Designing a minibinder against a polyketide cyclase

A tyrosine on a helix, beside the exposed edge of a sheet, marks this site on the polyketide cyclase from Nocardia terpenica. The starting binder, 64 residues long, pairs its first strand with that edge and lays a helix across the sheet. All structures and binding effects here are predicted by computer, not measured.

Target sequence: MTERHRFLAASTATVVATRGNVWALWADVNGWTSWNTGIKASRLHGNFKQGSTFDLTLQGGLTAVGTIVEVSQGEGFTDETPTPFGVVRNDHRMAVFGDLVIVTHRVAADIDTAVAAEFGTGIWPGMQTGLYDSLAELVDLAGD

Starting binder: MFEIIEEIFVELVKLLRRIVRRRLKAYLRYDEDDDGDVTITITVRFTDDDGDTENITIIIKFKR

In silico complex, binder last:
Amino acid sequence: MTERHRFLAASTATVVATRGNVWALWADVNGWTSWNTGIKASRLHGNFKQGSTFDLTLQGGLTAVGTIVEVSQGEGFTDETPTPFGVVRNDHRMAVFGDLVIVTHRVAADIDTAVAAEFGTGIWPGMQTGLYDSLAELVDLAGD
Amino acid sequence: MFEIIEEIFVELVKLLRRIVRRRLKAYLRYDEDDDGDVTITITVRFTDDDGDTENITIIIKFKR
């Protein structure tokens, strides 16, 4: 049984936008490179729904296959990607208050204990920065 | 914990929008490492009519 250490980061941004604009950017997996600074390429297999897989090439060159594990239409979705060092789960949620859309991205990386120290110093800081920068780009694209 | 911080952040943004007559963008950043160290960063950027920007950043760190 593999023990894992969890690394968590989250970011929330507010934007004057329509819900549909944010949703369109999330659901267009093939277009994620327009806002997700941590990925070099992405391609969805089939439709944007629970159970569908997608190919990723990360900025470091690592390739992976993620799975959409949960979709709440128009509100959020979660994906999960196994990697050689553990499992990375990305949550995406939005809520509406008047003309504001509040958009949250959250990453939970459950990393094998044997490599957690190296991950935490070598990879995790870039993932944190990528999470923050990607959300900022997303809301700039979605905004009115 | 993040959910509570997010709610406070959203209420702060709503308040600032009512008080400040400039366009604003706000960002909340939350991270927690494996030692239980939590960092919360709130950045609010105000843009005036001339396009000049000002930033306020609040950083809160604690051990969970």
């Amino acid at each position: 049984m593999t023990e894992r250490h969890r690394f968590l980061a989250a970011s929330t941004a507010t934007v004057v936008a329509t819900r549909g604009n944010v949703w369109a950017l999330w659901a267009d997996v093939n277009g994620w490179t327009s806002w997700n600074t941590g990925i070099k390429a992405s391609r969805l297999h089939g439709n944007f729904k629970q159970g569908s897989t997608f190919d990723l090439t990360l900025q470091g060159g690592l390739t992976a296959v993620g799975t959409i594990v949960e979709v709440s239409q128009g509100e959020g979705f979660t994906d999960e990607t196994p990697t050689p060092f553990g499992v990375v789960r990305n949550d995406h949620r939005m809520a509406v208050f008047g003309d504001l859309v509040i958009v949250t991205h959250r990453v939970a990386a459950d990393i094998d204990t044997a490599v957690a120290a190296e991950f935490g110093t070598g990879i995790w800081p870039g993932m944190q920065t990528g999470l923050y920068d990607s959300l900022a780009e997303l809301v700039d694209l979605a905004g009115d | 914990m993040f959910e509570i911080i997010e709610e406070i952040f959203v209420e702060l943004v709503k308040l600032l929008r009512r008080i400040v007559r400039r366009r604003l963008k706000a960002y909340l950043r939350y991270d927690e490492d494996d030692d239980g160290d939590v960092t919360i960063t709130i950045t609010v950027r105000f843009t005036d009519d001339d396009g000049d920007t000002e930033n306020i950043t609040i950083i809160i760190k604690f051990k969970r």

Labels such as Y132 always mean target residues, while binder residues go by position. Binder positions 2 to 17 lie in the helix, and 24 to 32 in the first strand. Each mutant is compared with the parent, the best design so far.

What comes of F to L at position 9 with E to Y at position 32? The phenylalanine rests on T12 and T14, and the glutamate grazes L8. The predicted effect is negative, so the parent stays. The tyrosine reaches L8 and A9, but the leucine keeps only T14 and position 2 loses its contacts. A smaller side chain may support the helix less well.

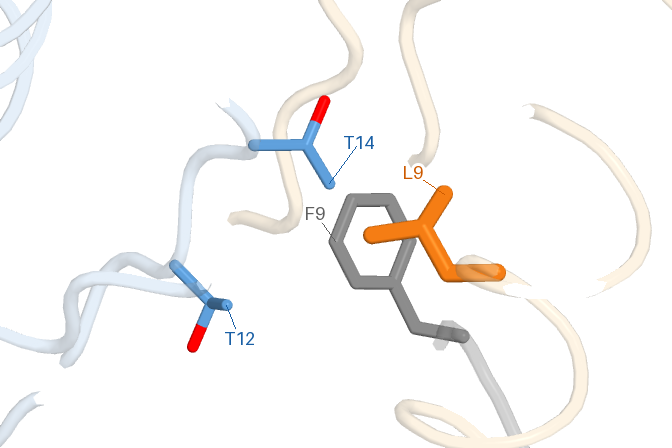
F to L at position 9 near T12 and T14, with the old side chain gray, the new one orange and target residues blue. Only one of the repeated predictions is pictured each time, with dashes for its possible hydrogen bonds; a bond that most other predictions lack is treated as absent in the text.

How about V to I at position 10 with R to K at position 29? The valine touches I102 and the arginine lies against Y132. The modelled interaction gets stronger, and this mutant becomes the parent. Both contacts persist, though position 31 loses its hydrogen bond to Y132. The larger isoleucine may fill the space beside I102 better, but neither substitution is tested alone.

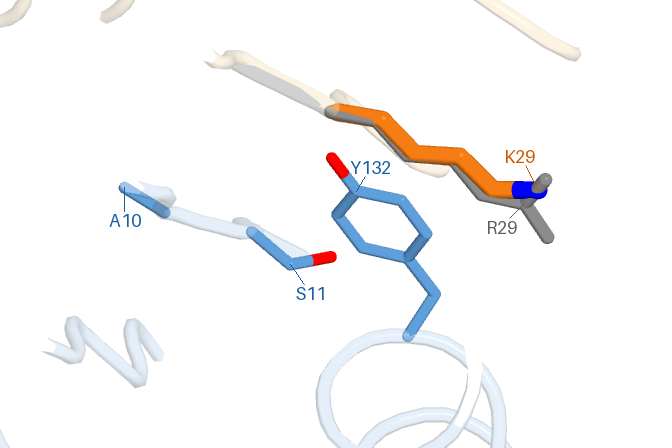
R to K at position 29, with A10, S11 and Y132.

What follows from R to K at position 17 and A to W at position 26? The arginine forms a salt bridge with D99 and touches L100, while the alanine's backbone bonds to T14. The pair is predicted to be strongly deleterious and is dropped. No reliable binding arrangement emerges. Tryptophan may crowd the strand pairing, or lysine may replace arginine poorly.

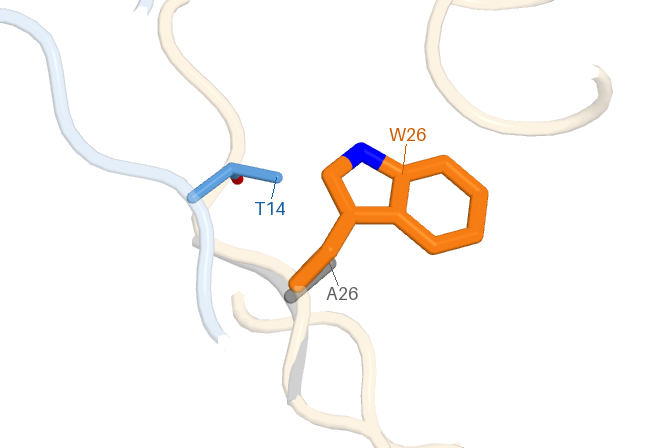
A to W at position 26, beside T14.

What happens with F to L at position 2, E to L at position 6 and I to V at position 10? The phenylalanine covers A10 and T104, the glutamate hydrogen-bonds to T12 and T104, and the isoleucine meets I102. The modelled interaction gets much weaker, and the parent stands. Position 2 now touches A10 and R106, position 6 T104, and position 10 F97 and I102, while position 28 loses its packing against T12. Shrinking two hydrophobic side chains may loosen the fit.

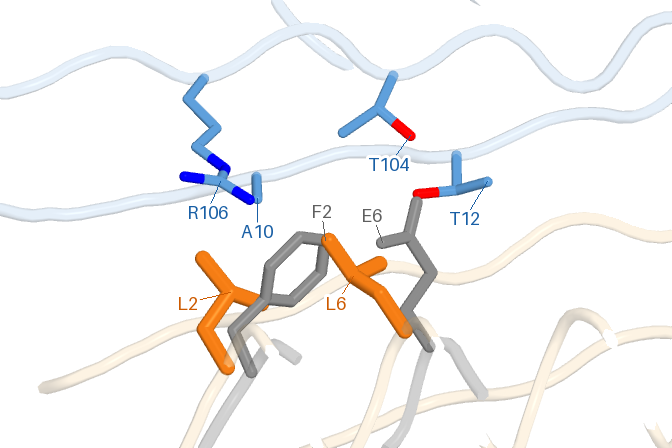
F to L at position 2 and E to L at position 6, with A10, T12, T104 and R106.

And E to A at position 3, E to K at position 6 and L to V at position 28? The glutamates bond to R106 and to T12 and T104, respectively, and the leucine sits against T12. The predicted effect is strongly negative, so none is kept. The binder cannot be placed with confidence. Removing two negative charges and adding a positive one near R106 is a plausible cause.

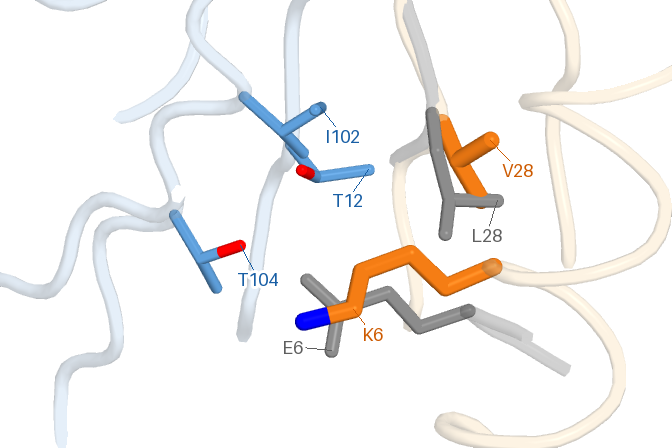
L to V at position 28 and E to K at position 6, with T12, I102 and T104.

What do D to E at position 31 and E to N at position 32 do? In the parent, the aspartate hydrogen-bonds to Q128 and position 32 pairs its backbone with L8. The modelled interaction weakens sharply, and both are discarded. The new glutamate bonds to Y132 instead, and the asparagine only brushes Q128. Losing the L8 pairing suggests that this end of the strand frays.

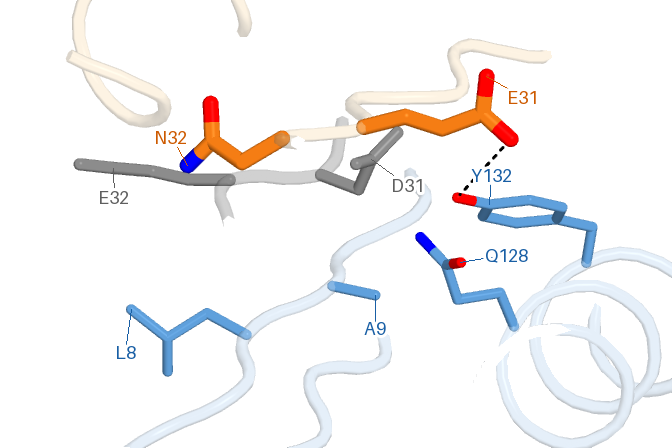
D to E at position 31 and E to N at position 32, with L8, A9, Q128 and Y132.

What about F to D at position 2 with E to F at position 32? The old residues cover A10 and T104 and pair with L8, respectively. This mutant is predicted to be highly deleterious and is set aside. Its placement on the target is uncertain. Aspartate probably suits the patch at A10 poorly, since it puts a charge where a ring lay.

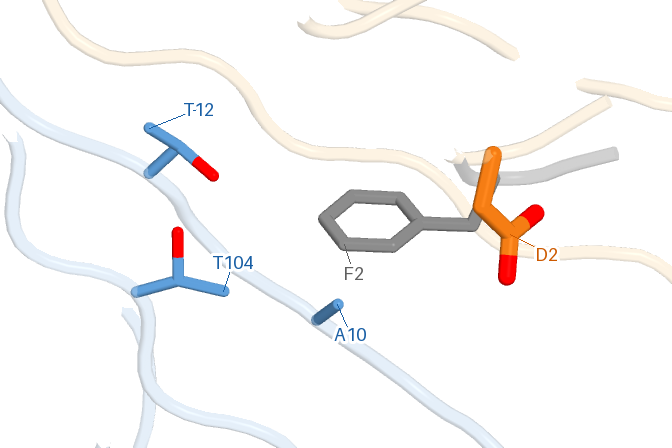
F to D at position 2, with A10, T12 and T104.

How does the binder respond to F to Y at position 2, E to Q at position 6 and Y to F at position 30? These positions meet A10 and T104, T12 and T104, and the A10 backbone, respectively. The predicted effect is negative, and the parent remains. Glutamine keeps the hydrogen bonds, position 30 adds a backbone bond to Y132, and position 45 gains a salt bridge with D140. However, the new tyrosine finds no lasting contact and position 32 unpairs from L8, losses that seem to outweigh the gains.

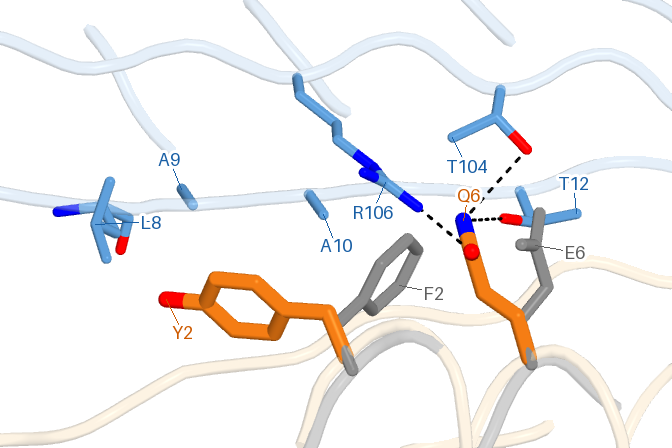
F to Y at position 2 and E to Q at position 6, with A10, T12, T104 and R106.

What results from E to Q at position 6, F to M at position 9 and E to H at position 32? The parent's residues bond to T12 and T104, cover T12 and T14, and pair with L8, respectively. The modelled interaction gets far weaker, so nothing carries forward. With no dependable structure the cause is unclear, though flexible methionine may cover the threonines less well than a flat ring.

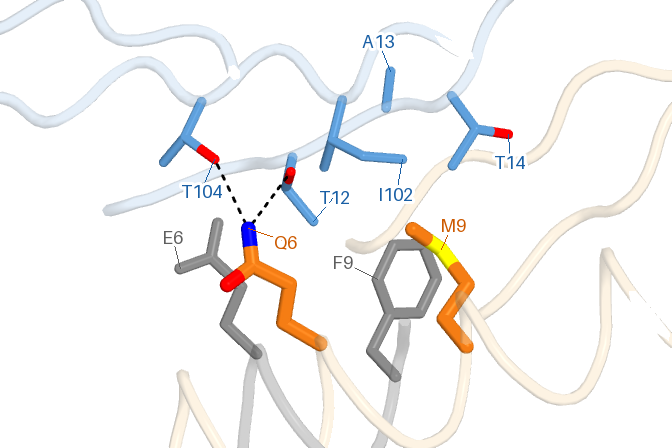
E to Q at position 6 and F to M at position 9, with T12, T14 and T104.

What if the substitutions are F to A at position 2, E to D at position 3 and Y to K at position 30? The originals touch A10 and T104, bridge to R106, and pair with A10, respectively. The set is predicted to be severely deleterious and is rejected. No convincing complex forms. Removing two aromatic rings probably strips packing from this end of the interface.

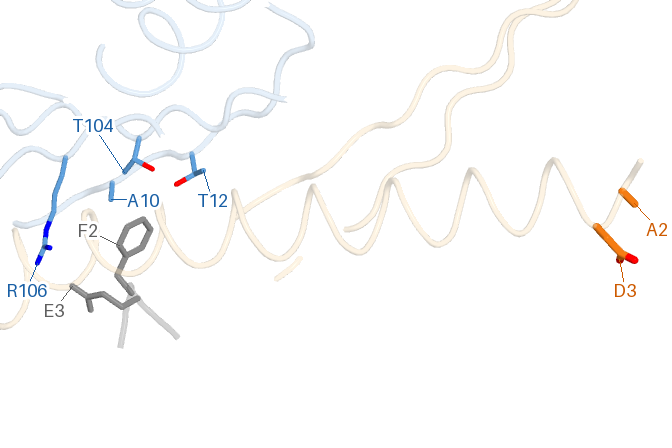
F to A at position 2 and E to D at position 3, laid onto the parent's pose, with A10, T104 and R106.

Where do E to L at position 6, Y to F at position 27 and K to R at position 29 lead? The glutamate bonds to T12 and T104, the tyrosine lies on A13 and A136, and the lysine on Y132. The predicted effect is positive, giving a new parent. Leucine sits against T12, and the other two keep their partners. Position 31 regains its bond to Y132, while position 28 loses one to S11. Nonpolar groups may suit the threonine methyl and the alanines, although leucine at position 6 also appears in an earlier, weaker mutant.

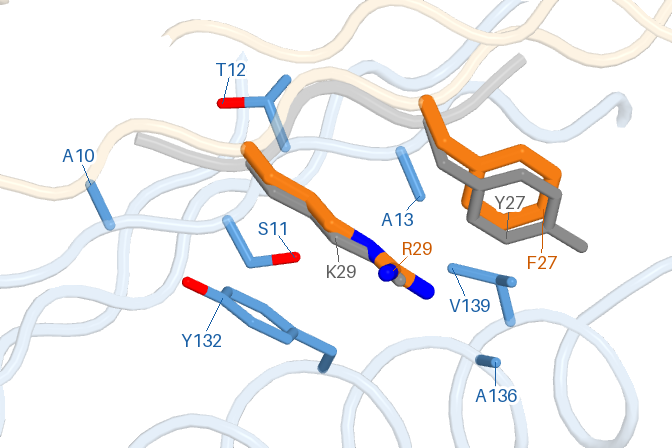
Y to F at position 27 and K to R at position 29, with A13, Y132 and A136.

What is the effect of V to L at position 13, L to V at position 24 and L to H at position 28? The valine touches T14, position 24 has no regular partner, and position 28 lies against T12. The modelled interaction is much weaker, and the parent is retained. The prediction settles on no clear arrangement. Polar histidine may fit badly where leucine covers T12.

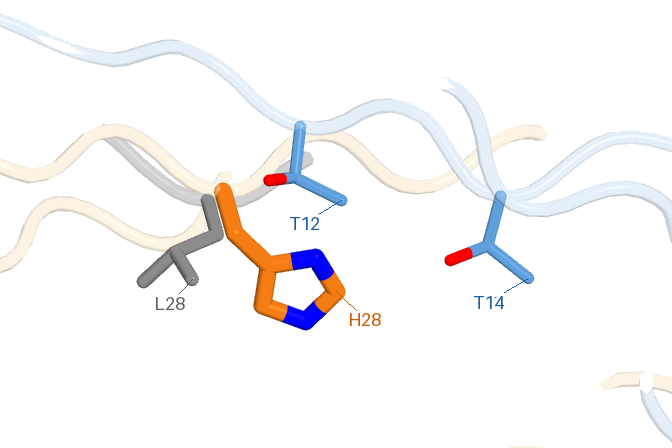
L to H at position 28, with T12 and T14.

How do K to L at position 14, N to T at position 55 and F to I at position 62 fare? The lysine rests on F97, while the other two, in the binder's third strand, make no sustained target contact. The mutant is predicted to be strongly beneficial and becomes the parent. Leucine also meets F97, plausibly offering the ring a better nonpolar partner. The other two remain off the interface but could help the fold, so credit cannot be assigned.

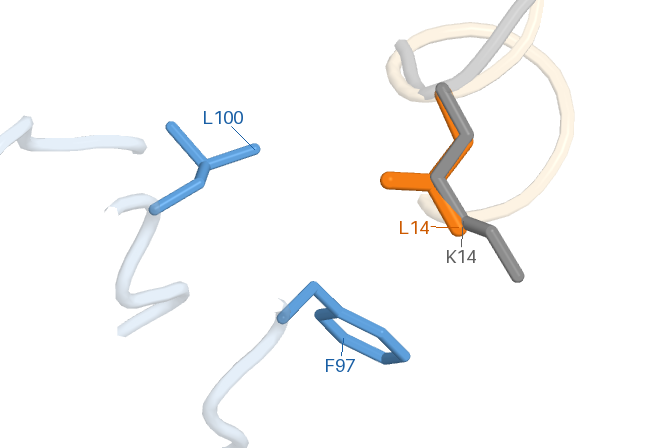
K to L at position 14, with F97 and L100.

What comes of F to Y at position 2, E to D at position 3 and R to Y at position 29? The phenylalanine now touches A10, T104 and R106, the glutamate bridges to R106, and the arginine lies on Y132. The predicted effect is negative, leaving the parent in place. Those contacts survive, and position 2 adds a hydrogen bond to T12, but position 31 lets go of Y132. Arginine may help orient that aspartate, though the contacts explain little here.

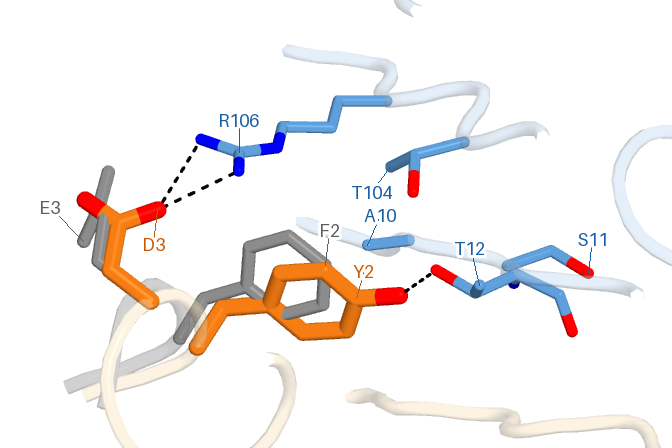
F to Y at position 2 and E to D at position 3, with A10, T12, T104 and R106.

What about F to I at position 2, L to A at position 14 and D to P at position 31? The old residues touch A10, T104 and R106, rest on F97, and bond to Q128 and Y132, respectively. The modelled interaction gets far weaker, and all three are dropped. None holds a target contact, and the binder shifts, gaining contacts at V139 and D140 but losing the R106 salt bridge and L8 pairing. Smaller side chains probably release the helix, and proline may distort the strand.

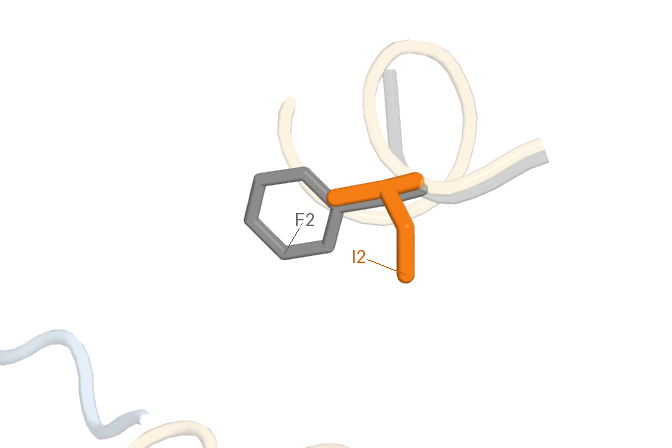
F to I at position 2, with the parent laid onto the new pose and no target residue close enough to draw.

And F to Y at position 9, A to L at position 26 and D to N at position 31? The phenylalanine covers T12 and T14, the alanine's backbone bonds to T14, and the aspartate to Q128 and Y132. The combination is predicted to be strongly deleterious and is not kept. Tyrosine touches T12 and I102 and hydrogen-bonds to T14. Leucine keeps only the backbone pairing, and asparagine holds Q128 and touches A9 but loses Y132. The added bulk may crowd T14.

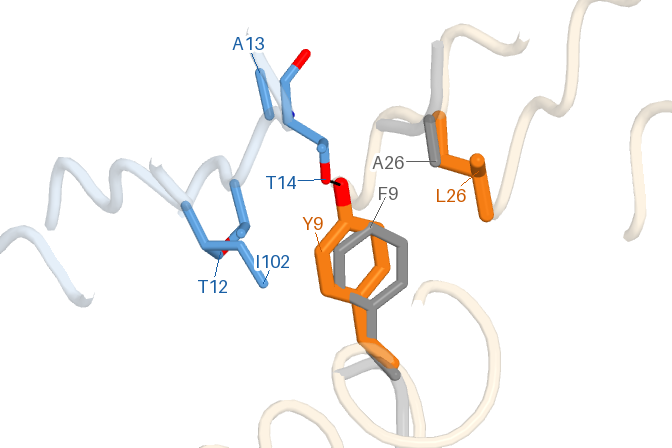
F to Y at position 9 and A to L at position 26, with T12, T14 and I102.

What happens with L to Y at position 14, K to G at position 25 and L to F at position 28? The leucines sit against F97 and T12, and the lysine skims T14 and D140. The predicted effect is strongly negative, so the parent stays. No trustworthy placement is found. The rings may be too bulky, and glycine may destabilize the strand.

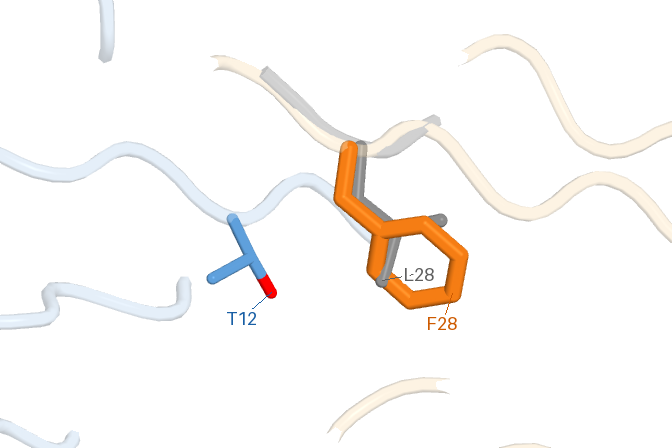
L to F at position 28, beside T12.

The best design overall is the mutant that introduces leucine at position 14, and its predicted binding is far better than the start's. It differs by leucine at positions 6 and 14, isoleucine at 10 and 62, phenylalanine at 27 and threonine at 55.

Final binder: MFEIILEIFIELVLLLRRIVRRRLKAFLRYDEDDDGDVTITITVRFTDDDGDTETITIIIKIKR

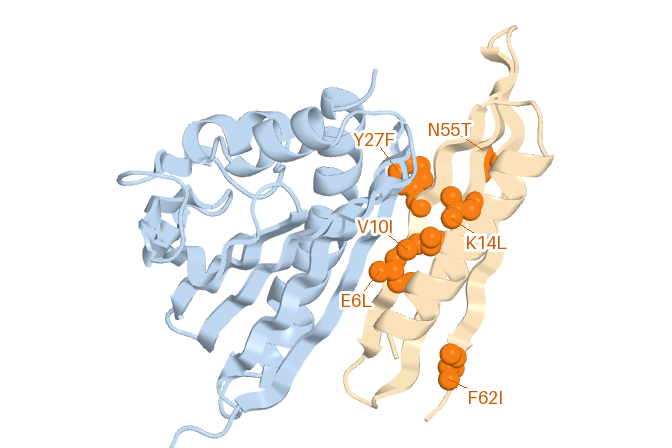
The final complex, with the target pale blue, the binder pale orange and side chains that differ from the start as orange spheres.

The predictions favor a strand whose backbone pairs with T14, T12, A10 and L8 through positions 26, 28, 30 and 32. Along it they prefer small alanine at 26, phenylalanine at 27 against A13, leucine at 28 against T12, arginine at 29 against Y132, and aspartate at 31 bonding to Q128 and Y132.

On the helix they favor a nonpolar face: phenylalanine at 2 over A10 and T104, leucine at 6 and phenylalanine at 9 over T12, valine at 13 by T14, and isoleucine at 10 and leucine at 14 by F97. Glutamate at 3 and arginine at 17 flank it with salt bridges to R106 and D99.

Since substitutions always come in groups, the cautions are inferences: avoid replacing the rings at 2 and 9, enlarging 26, departing from leucine at 28, or disturbing the strand at 31 and 32. Extra hydrogen bonds alone do not reliably improve predicted binding.